# Binder variants against the helical face of a UVR domain

A lone methionine, cradled by several binder side chains, marked one end of the site on the target, a UVR domain-containing protein from Ilumatobacter. From there a mostly helical surface of leucines and alanines ran toward a cluster of arginines. The binder was a 94-residue minibinder.

Target sequence: MATVSSPNARQVSCDICSARRVRLTASRSAAADRLNELADVAELMDDFNSAVRLRRQASELRIAAMRLLDE

Starting binder sequence: SLSLKQLKEIALKLIKGIFENEKDPEEILKEILEELDIDPSEDDIEVLELLIKNLLIVKKEFDKLAAKAEKDGKPELAKIIKESNLEHFKKKLN

In silico complex, binder last:
């Protein structure tokens, strides 16, 4: 590779990618919150198996959101 | 490349299409992009597909619990469950 391209061009491209990933992370976090709220409803219905499963799904979404921020 | 404004507008239309119309989400996305005259990059498409995947996961789980509430003789709870999901996502994206 030729030496460094313009630092400004590379820096701007990284910032745009990061901002987009942050917005998607917020969307995944909002989805996780909704699944936890649904798990609360499942507990009120005495459907504890669904509540546990929903909270597990919410946790998986939060972990995936954290992975997106690291990428 | 999609702007933040374009992403929000696409997301709101996707939520409406997926939750209200129950159409194929990729068909809905295609219609939205044509409506807005947007030609997304491959990276933009990957972002939108991840959004669709998350929306479908949440919708499927809400539909499952709503169906169980109906089987339990609680049809008003089932309706609240389905309606709450749609309004929640609209609120969070604004």
């Amino acid at each position: 590779m030729a030496t460094v391209s313009s630092p400004n061009a590379r820096q701007v491209s990284c910032d745009i990618c990061s901002a987009r990933r942050v917005r998607l992370t917020a969307s995944r976090s909002a989805a996780a919150d909704r699944l936890n709220e649904l798990a609360d409803v499942a507990e009120l219905m005495d459907d504890f198996n669904s509540a546990v499963r929903l909270r597990r799904q919410a946790s998986e979404l939060r972990i995936a959101a954290m992975r997106l921020l690291d990428e | 490349s999609l702007s933040l404004k374009q992403l929000k507008e696409i997301a709101l239309k996707l939520i409406k299409g997926i939750f209200e119309n129950e159409k194929d989400p990729e068909e809905i996305l295609k219609e939205i992009l044509e409506e807005l005259d947007i030609d997304p990059s491959e990276d933009d498409i990957e972002v939108l597909e991840l959004l669709i995947k998350n929306l479908l996961i949440v919708k499927k789980e809400f539909d499952k619990l709503a169906a169980k509430a109906e089987k339990d003789g609680k049809p008003e709870l089932a309706k609240i469950i389905k309606e709450s999901n749609l309004e929640h996502f609209k609120k969070k994206l604004n």

Nothing here was measured: the structures and all effects on binding are a prediction model's estimates, presumably reasonable ones. Each variant was made from the best design so far, called the parent, and compared with it.

## Helix 3 along the arginines and leucines

D43E ranked level with the starting design. Early in binder helix 3, the aspartate had only grazed target R20, while the longer glutamate reached it to form a salt bridge. Elsewhere, binder I81 lost its packing against target V41, which may have offset the gain. The replacement was not kept.

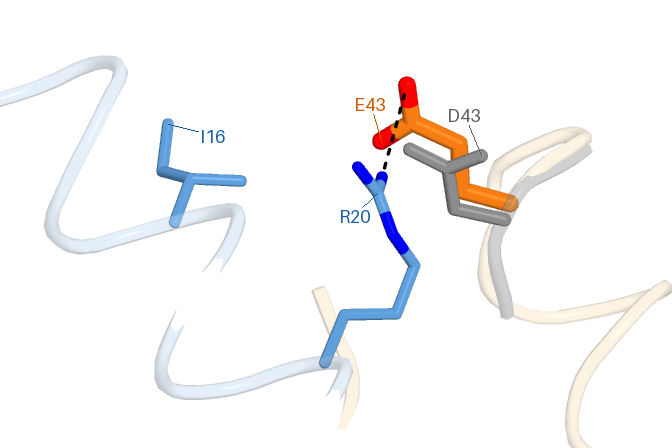
D43E near target I16 and R20, with the old binder laid onto the new pose, the old side chain gray, the new one orange and target residues blue. Dashes in these pictures mark polar contacts in a single prediction; the description keeps to bonds found in a majority of the models.

L50E scored above the starting design and became the parent. The leucine, on helix 3, had made no lasting contact with the target. Glutamate lay against target L24 and formed a salt bridge with target R28, and binder V58 gained packing on target R34. Glutamate plausibly suited this mixed patch because its methylenes can rest on a leucine while its charged tip faces an arginine and water.

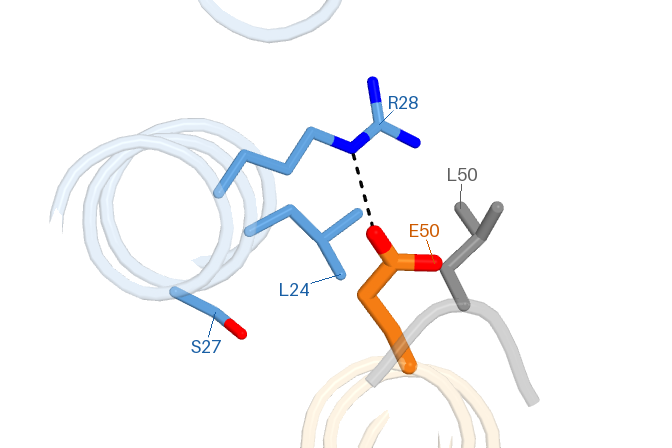
L50E beside target L24, S27 and R28.

E61I ranked far worse than the parent. Further along helix 3, the glutamate had packed against target L35, L54 and Q57 and paired with target R53. With isoleucine, the binder could not be placed reliably, so there were no new contacts to read. Loss of the charge pair was a likely cause, especially as binder K64 already held a positive charge near that arginine.

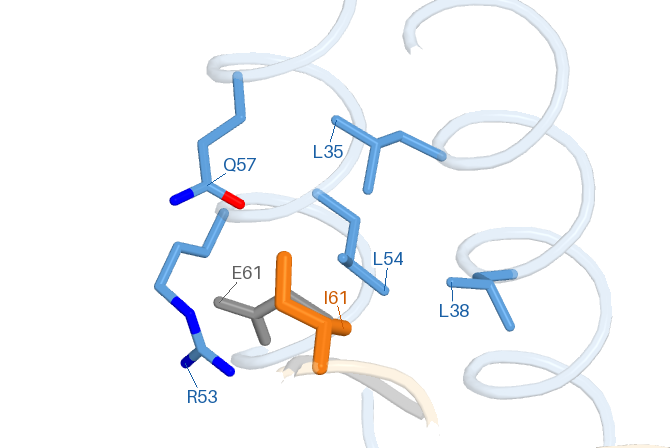
E61I among target L35, L38, R53, L54 and Q57.

E50P was expected to reduce affinity. Proline still touched target L24 but gave up the salt bridge to target R28. Binder N54 also lost its hydrogen bond to target S27, although binder E61 gained one to target Q57. Proline lacks both a polar tip and a backbone NH, so it may have matched the patch poorly and strained helix 3.

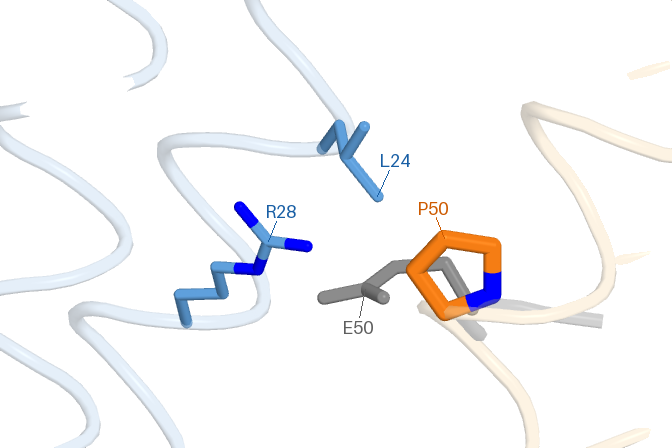
E50P with target L24 and R28, the old binder laid onto the new pose.

E50R scored far below the parent. Where glutamate had engaged target L24 and R28, arginine left the complex without a dependable arrangement. A long, positive side chain facing target R28 would presumably bring both repulsion and crowding.

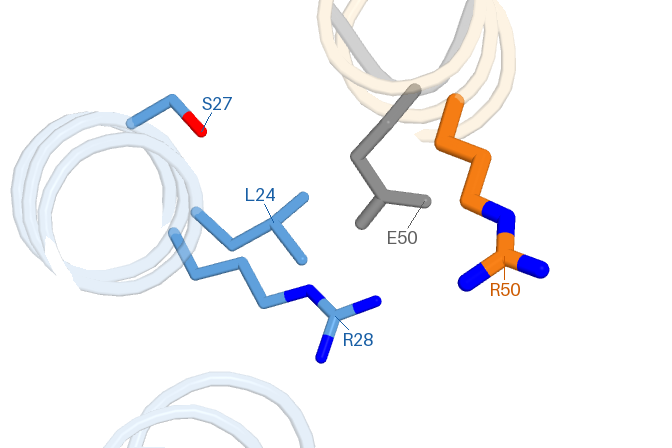
E50R beside target L24, S27 and R28.

## The binder loop and early helix 3

K74Y ranked worse than the parent. The lysine, in the loop between helices 3 and 4, had only brushed target L44 and M45. Tyrosine hydrogen-bonded to the backbone of target D46 and packed against target D47, and the binder shifted on the target. Binder S84, F89 and K92 gained contacts with target R34, A30 and D33, respectively, while binder V58 lost its packing on target R34. The added contacts apparently did not make up for the altered seating.

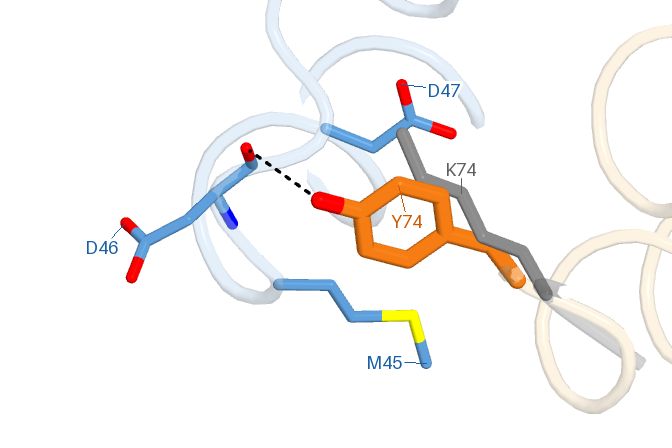
K74Y near target M45, D46 and D47, the old binder laid onto the new pose.

E50W was expected to reduce affinity sharply. The glutamate's contacts with target L24 and R28 gave way to a model with no trustworthy binding mode. The indole removed the negative charge and was probably too bulky for the space between the helices.

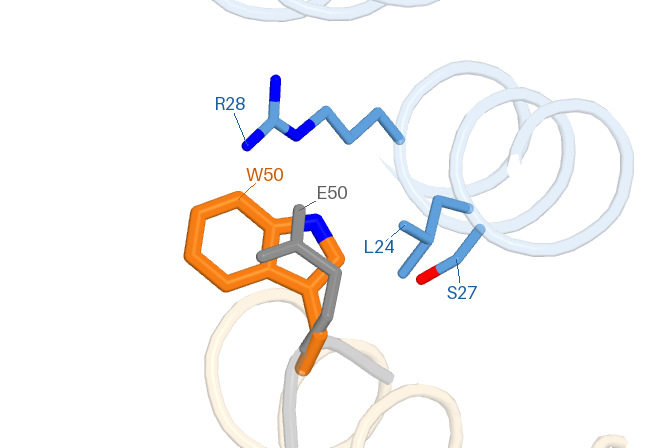
E50W beside target L24, S27 and R28.

V47I scored about the same as the parent and was not carried forward. On helix 3, the valine had made only glancing contact with target R20, R23 and L24. Isoleucine's extra carbon let it settle against R20 and L24, but closer packing here seemed to add little.

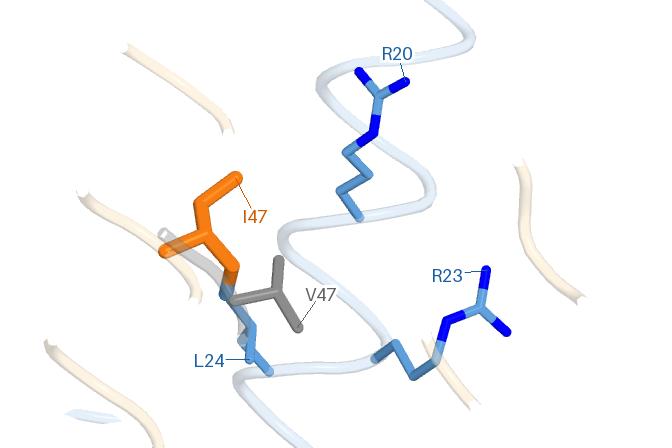
V47I facing target R20, R23 and L24.

## The flanking helices

N85H scored below the parent. Neither the asparagine nor the histidine at this helix 4 position held a steady contact with the target in this comparison, so the contacts did not explain the drop.

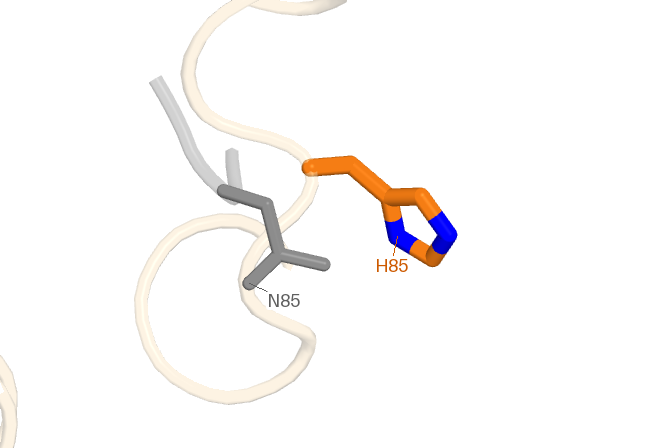
N85H, with the old binder laid onto the new pose and no target residue close enough to draw.

With L4I, predicted affinity was essentially unchanged, and the parent stayed. Both isomers, on helix 1, merely skimmed target R23, as might be expected of a conservative replacement at the rim. A hydrogen bond appeared between binder E61 and target Q57 without moving the ranking.

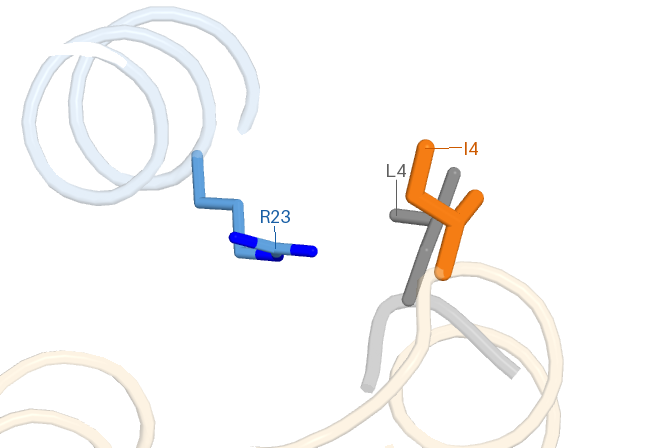
L4I near target R23.

## The face formed by helices 3 and 4

F62A ranked far better and became the parent, now carrying L50E+F62A. Phenylalanine on helix 3 had packed against target L38, and alanine preserved that contact with just a methyl group. Elsewhere, binder D43 gained packing on target R20, the backbone of binder I81 hydrogen-bonded to target R34, and binder H88 hydrogen-bonded to the backbone of target A30. The ring may have been an obstruction whose removal let helix 4 fit the target more closely.

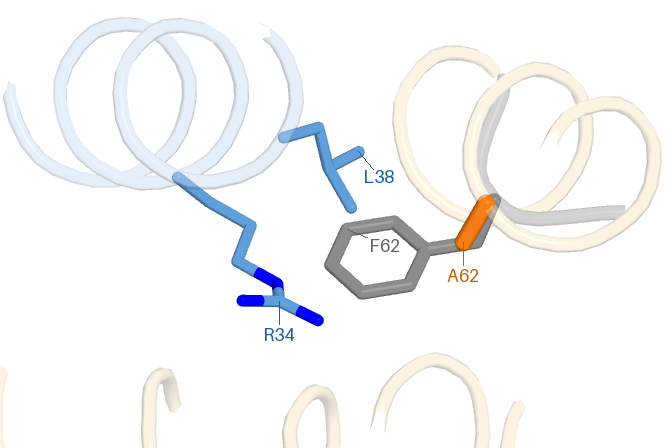
F62A opposite target R34 and L38.

N54T ranked alongside the new parent and was not kept. The helix 3 asparagine had hydrogen-bonded to target S27 and rested on target A31, whereas threonine leaned on target R28. Binder D44 took over from binder E46 in a salt bridge with target R20, and binder V47 lost its packing on target R23. The result looked like an even exchange of contacts.

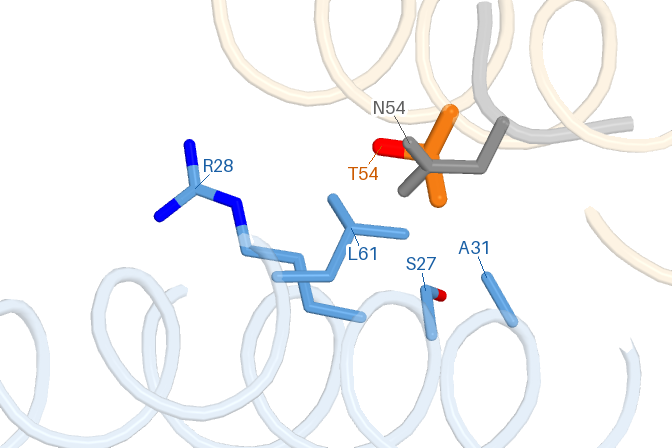
N54T with target S27, R28, A31 and L61.

H88Q scored far below the parent. From helix 4, the histidine had hydrogen-bonded to the backbone of target A30 while lying against target D33 and R34. Glutamine retained only the packing on R34, and binder L93 lost contact with target A30. Although glutamine can also donate hydrogen bonds, its flexible chain probably could not reproduce the way the flat imidazole ring combined bonding with packing.

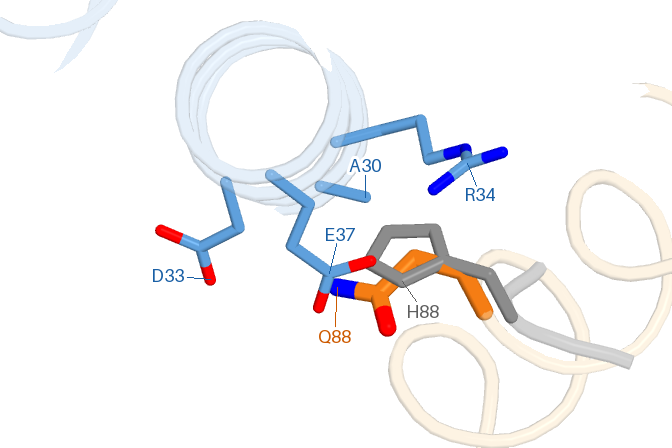
H88Q among target A30, D33, R34 and E37.

K68Y left the ranking about where it was, and lysine was retained. Late in helix 3, both side chains packed against target M45 and D47, but only lysine formed a salt bridge with that aspartate. Either the charge pair contributed little, or the aromatic ring's packing compensated for it.

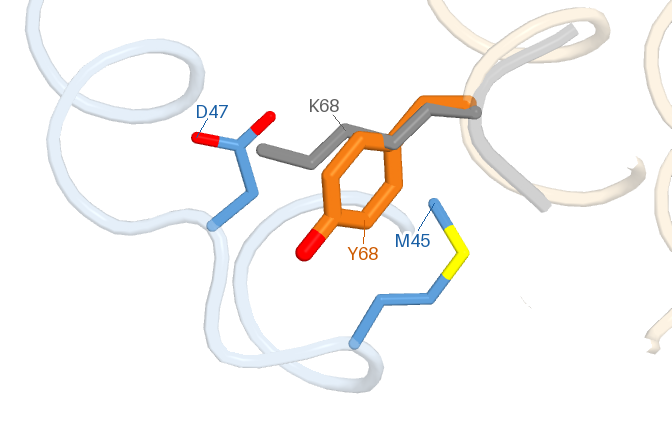
K68Y against target M45 and D47.

E50S scored on a par with the parent, which kept its glutamate. Serine gave up the packing on target L24 and R28 and the salt bridge to R28, making only faint contact with these residues and target S27. Binder N54 picked up packing on target R28. The salt bridge thus appeared dispensable, at least with F62A present. Across the variants at binder position 50, a small polar or acidic side chain seemed to fit better than a hydrophobic, bulky, positive or helix-breaking one.

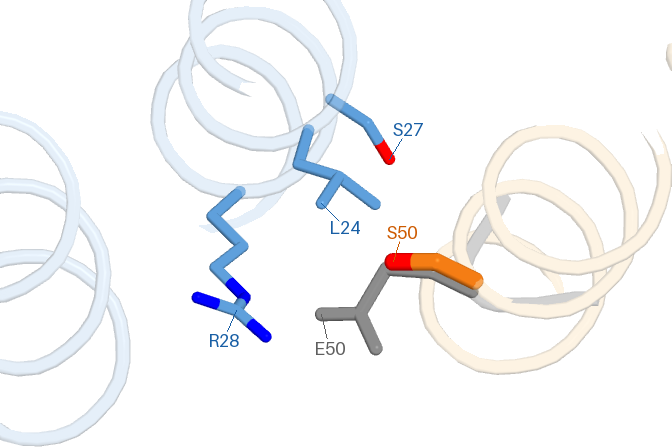
E50S beside target L24, S27 and R28.

F89Y was expected to enhance affinity and was carried forward. On helix 4, phenylalanine had packed against target A30, A31 and R34, while tyrosine kept only A30. Binder V58 also lost contact with target L35, as did binder L93 with target A30. These losses did not explain the improvement. The hydroxyl may have suited a partly exposed position, but no hydrogen bond from it to the target was seen.

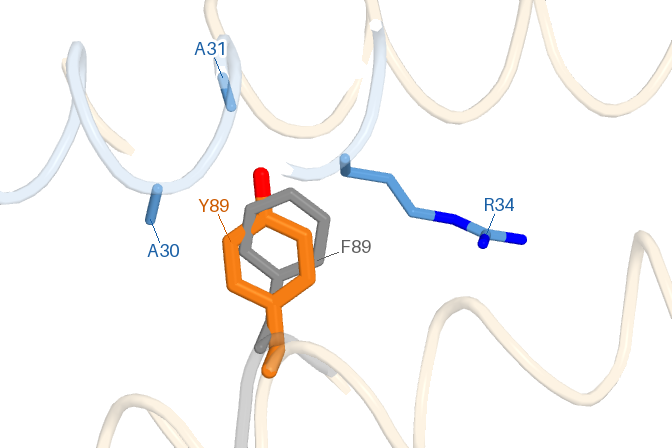
F89Y near target A30, A31 and R34.

## The whole interface

The best design of the series was L50E+F62A+F89Y. It ranked far better than the start, and its interface was predicted with confidence.

Final binder sequence: SLSLKQLKEIALKLIKGIFENEKDPEEILKEILEELDIDPSEDDIEVLEELIKNLLIVKKEADKLAAKAEKDGKPELAKIIKESNLEHYKKKLN

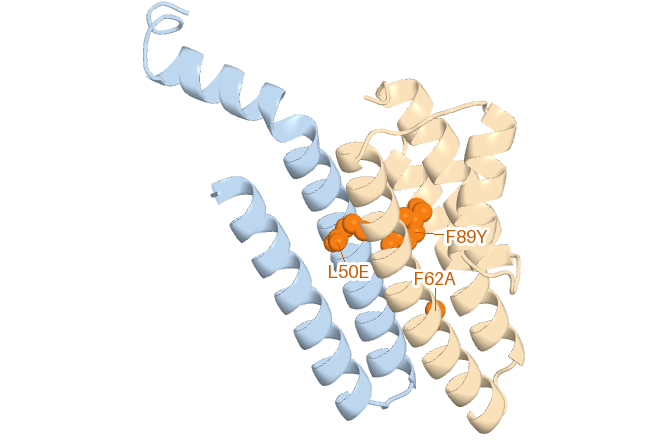
The whole final complex, with the target pale blue, the binder pale orange and the side chains of L50E+F62A+F89Y as orange spheres.

The predictions favored a binder that laid helix 3 along the target, with helix 4 supporting it around target A30, D33 and R34. The strongest preferences were for binder E61, packed beside target L35 and L54 and paired with R53; a small residue, alanine, at binder position 62 opposite target L38; and binder H88, bonded to the backbone of target A30. Binder position 50 did best with glutamate, with serine comparable in the later parent, and tyrosine was preferred to phenylalanine at binder position 89.

In the final model, binder L65, A69, L77 and I81 covered the hydrophobic stretch from target L38 to M45, while binder E46 and K92 paired with target R20 and D33, respectively. None of these positions was varied.

The predictions disfavored arginine and tryptophan at binder position 50, and less strongly proline and leucine. They also went against isoleucine at binder position 61, phenylalanine at 62, tyrosine at 74, histidine at 85 and glutamine at 88. Overall, they favored a fitting size and polarity along the main interface over extra contacts at its edges.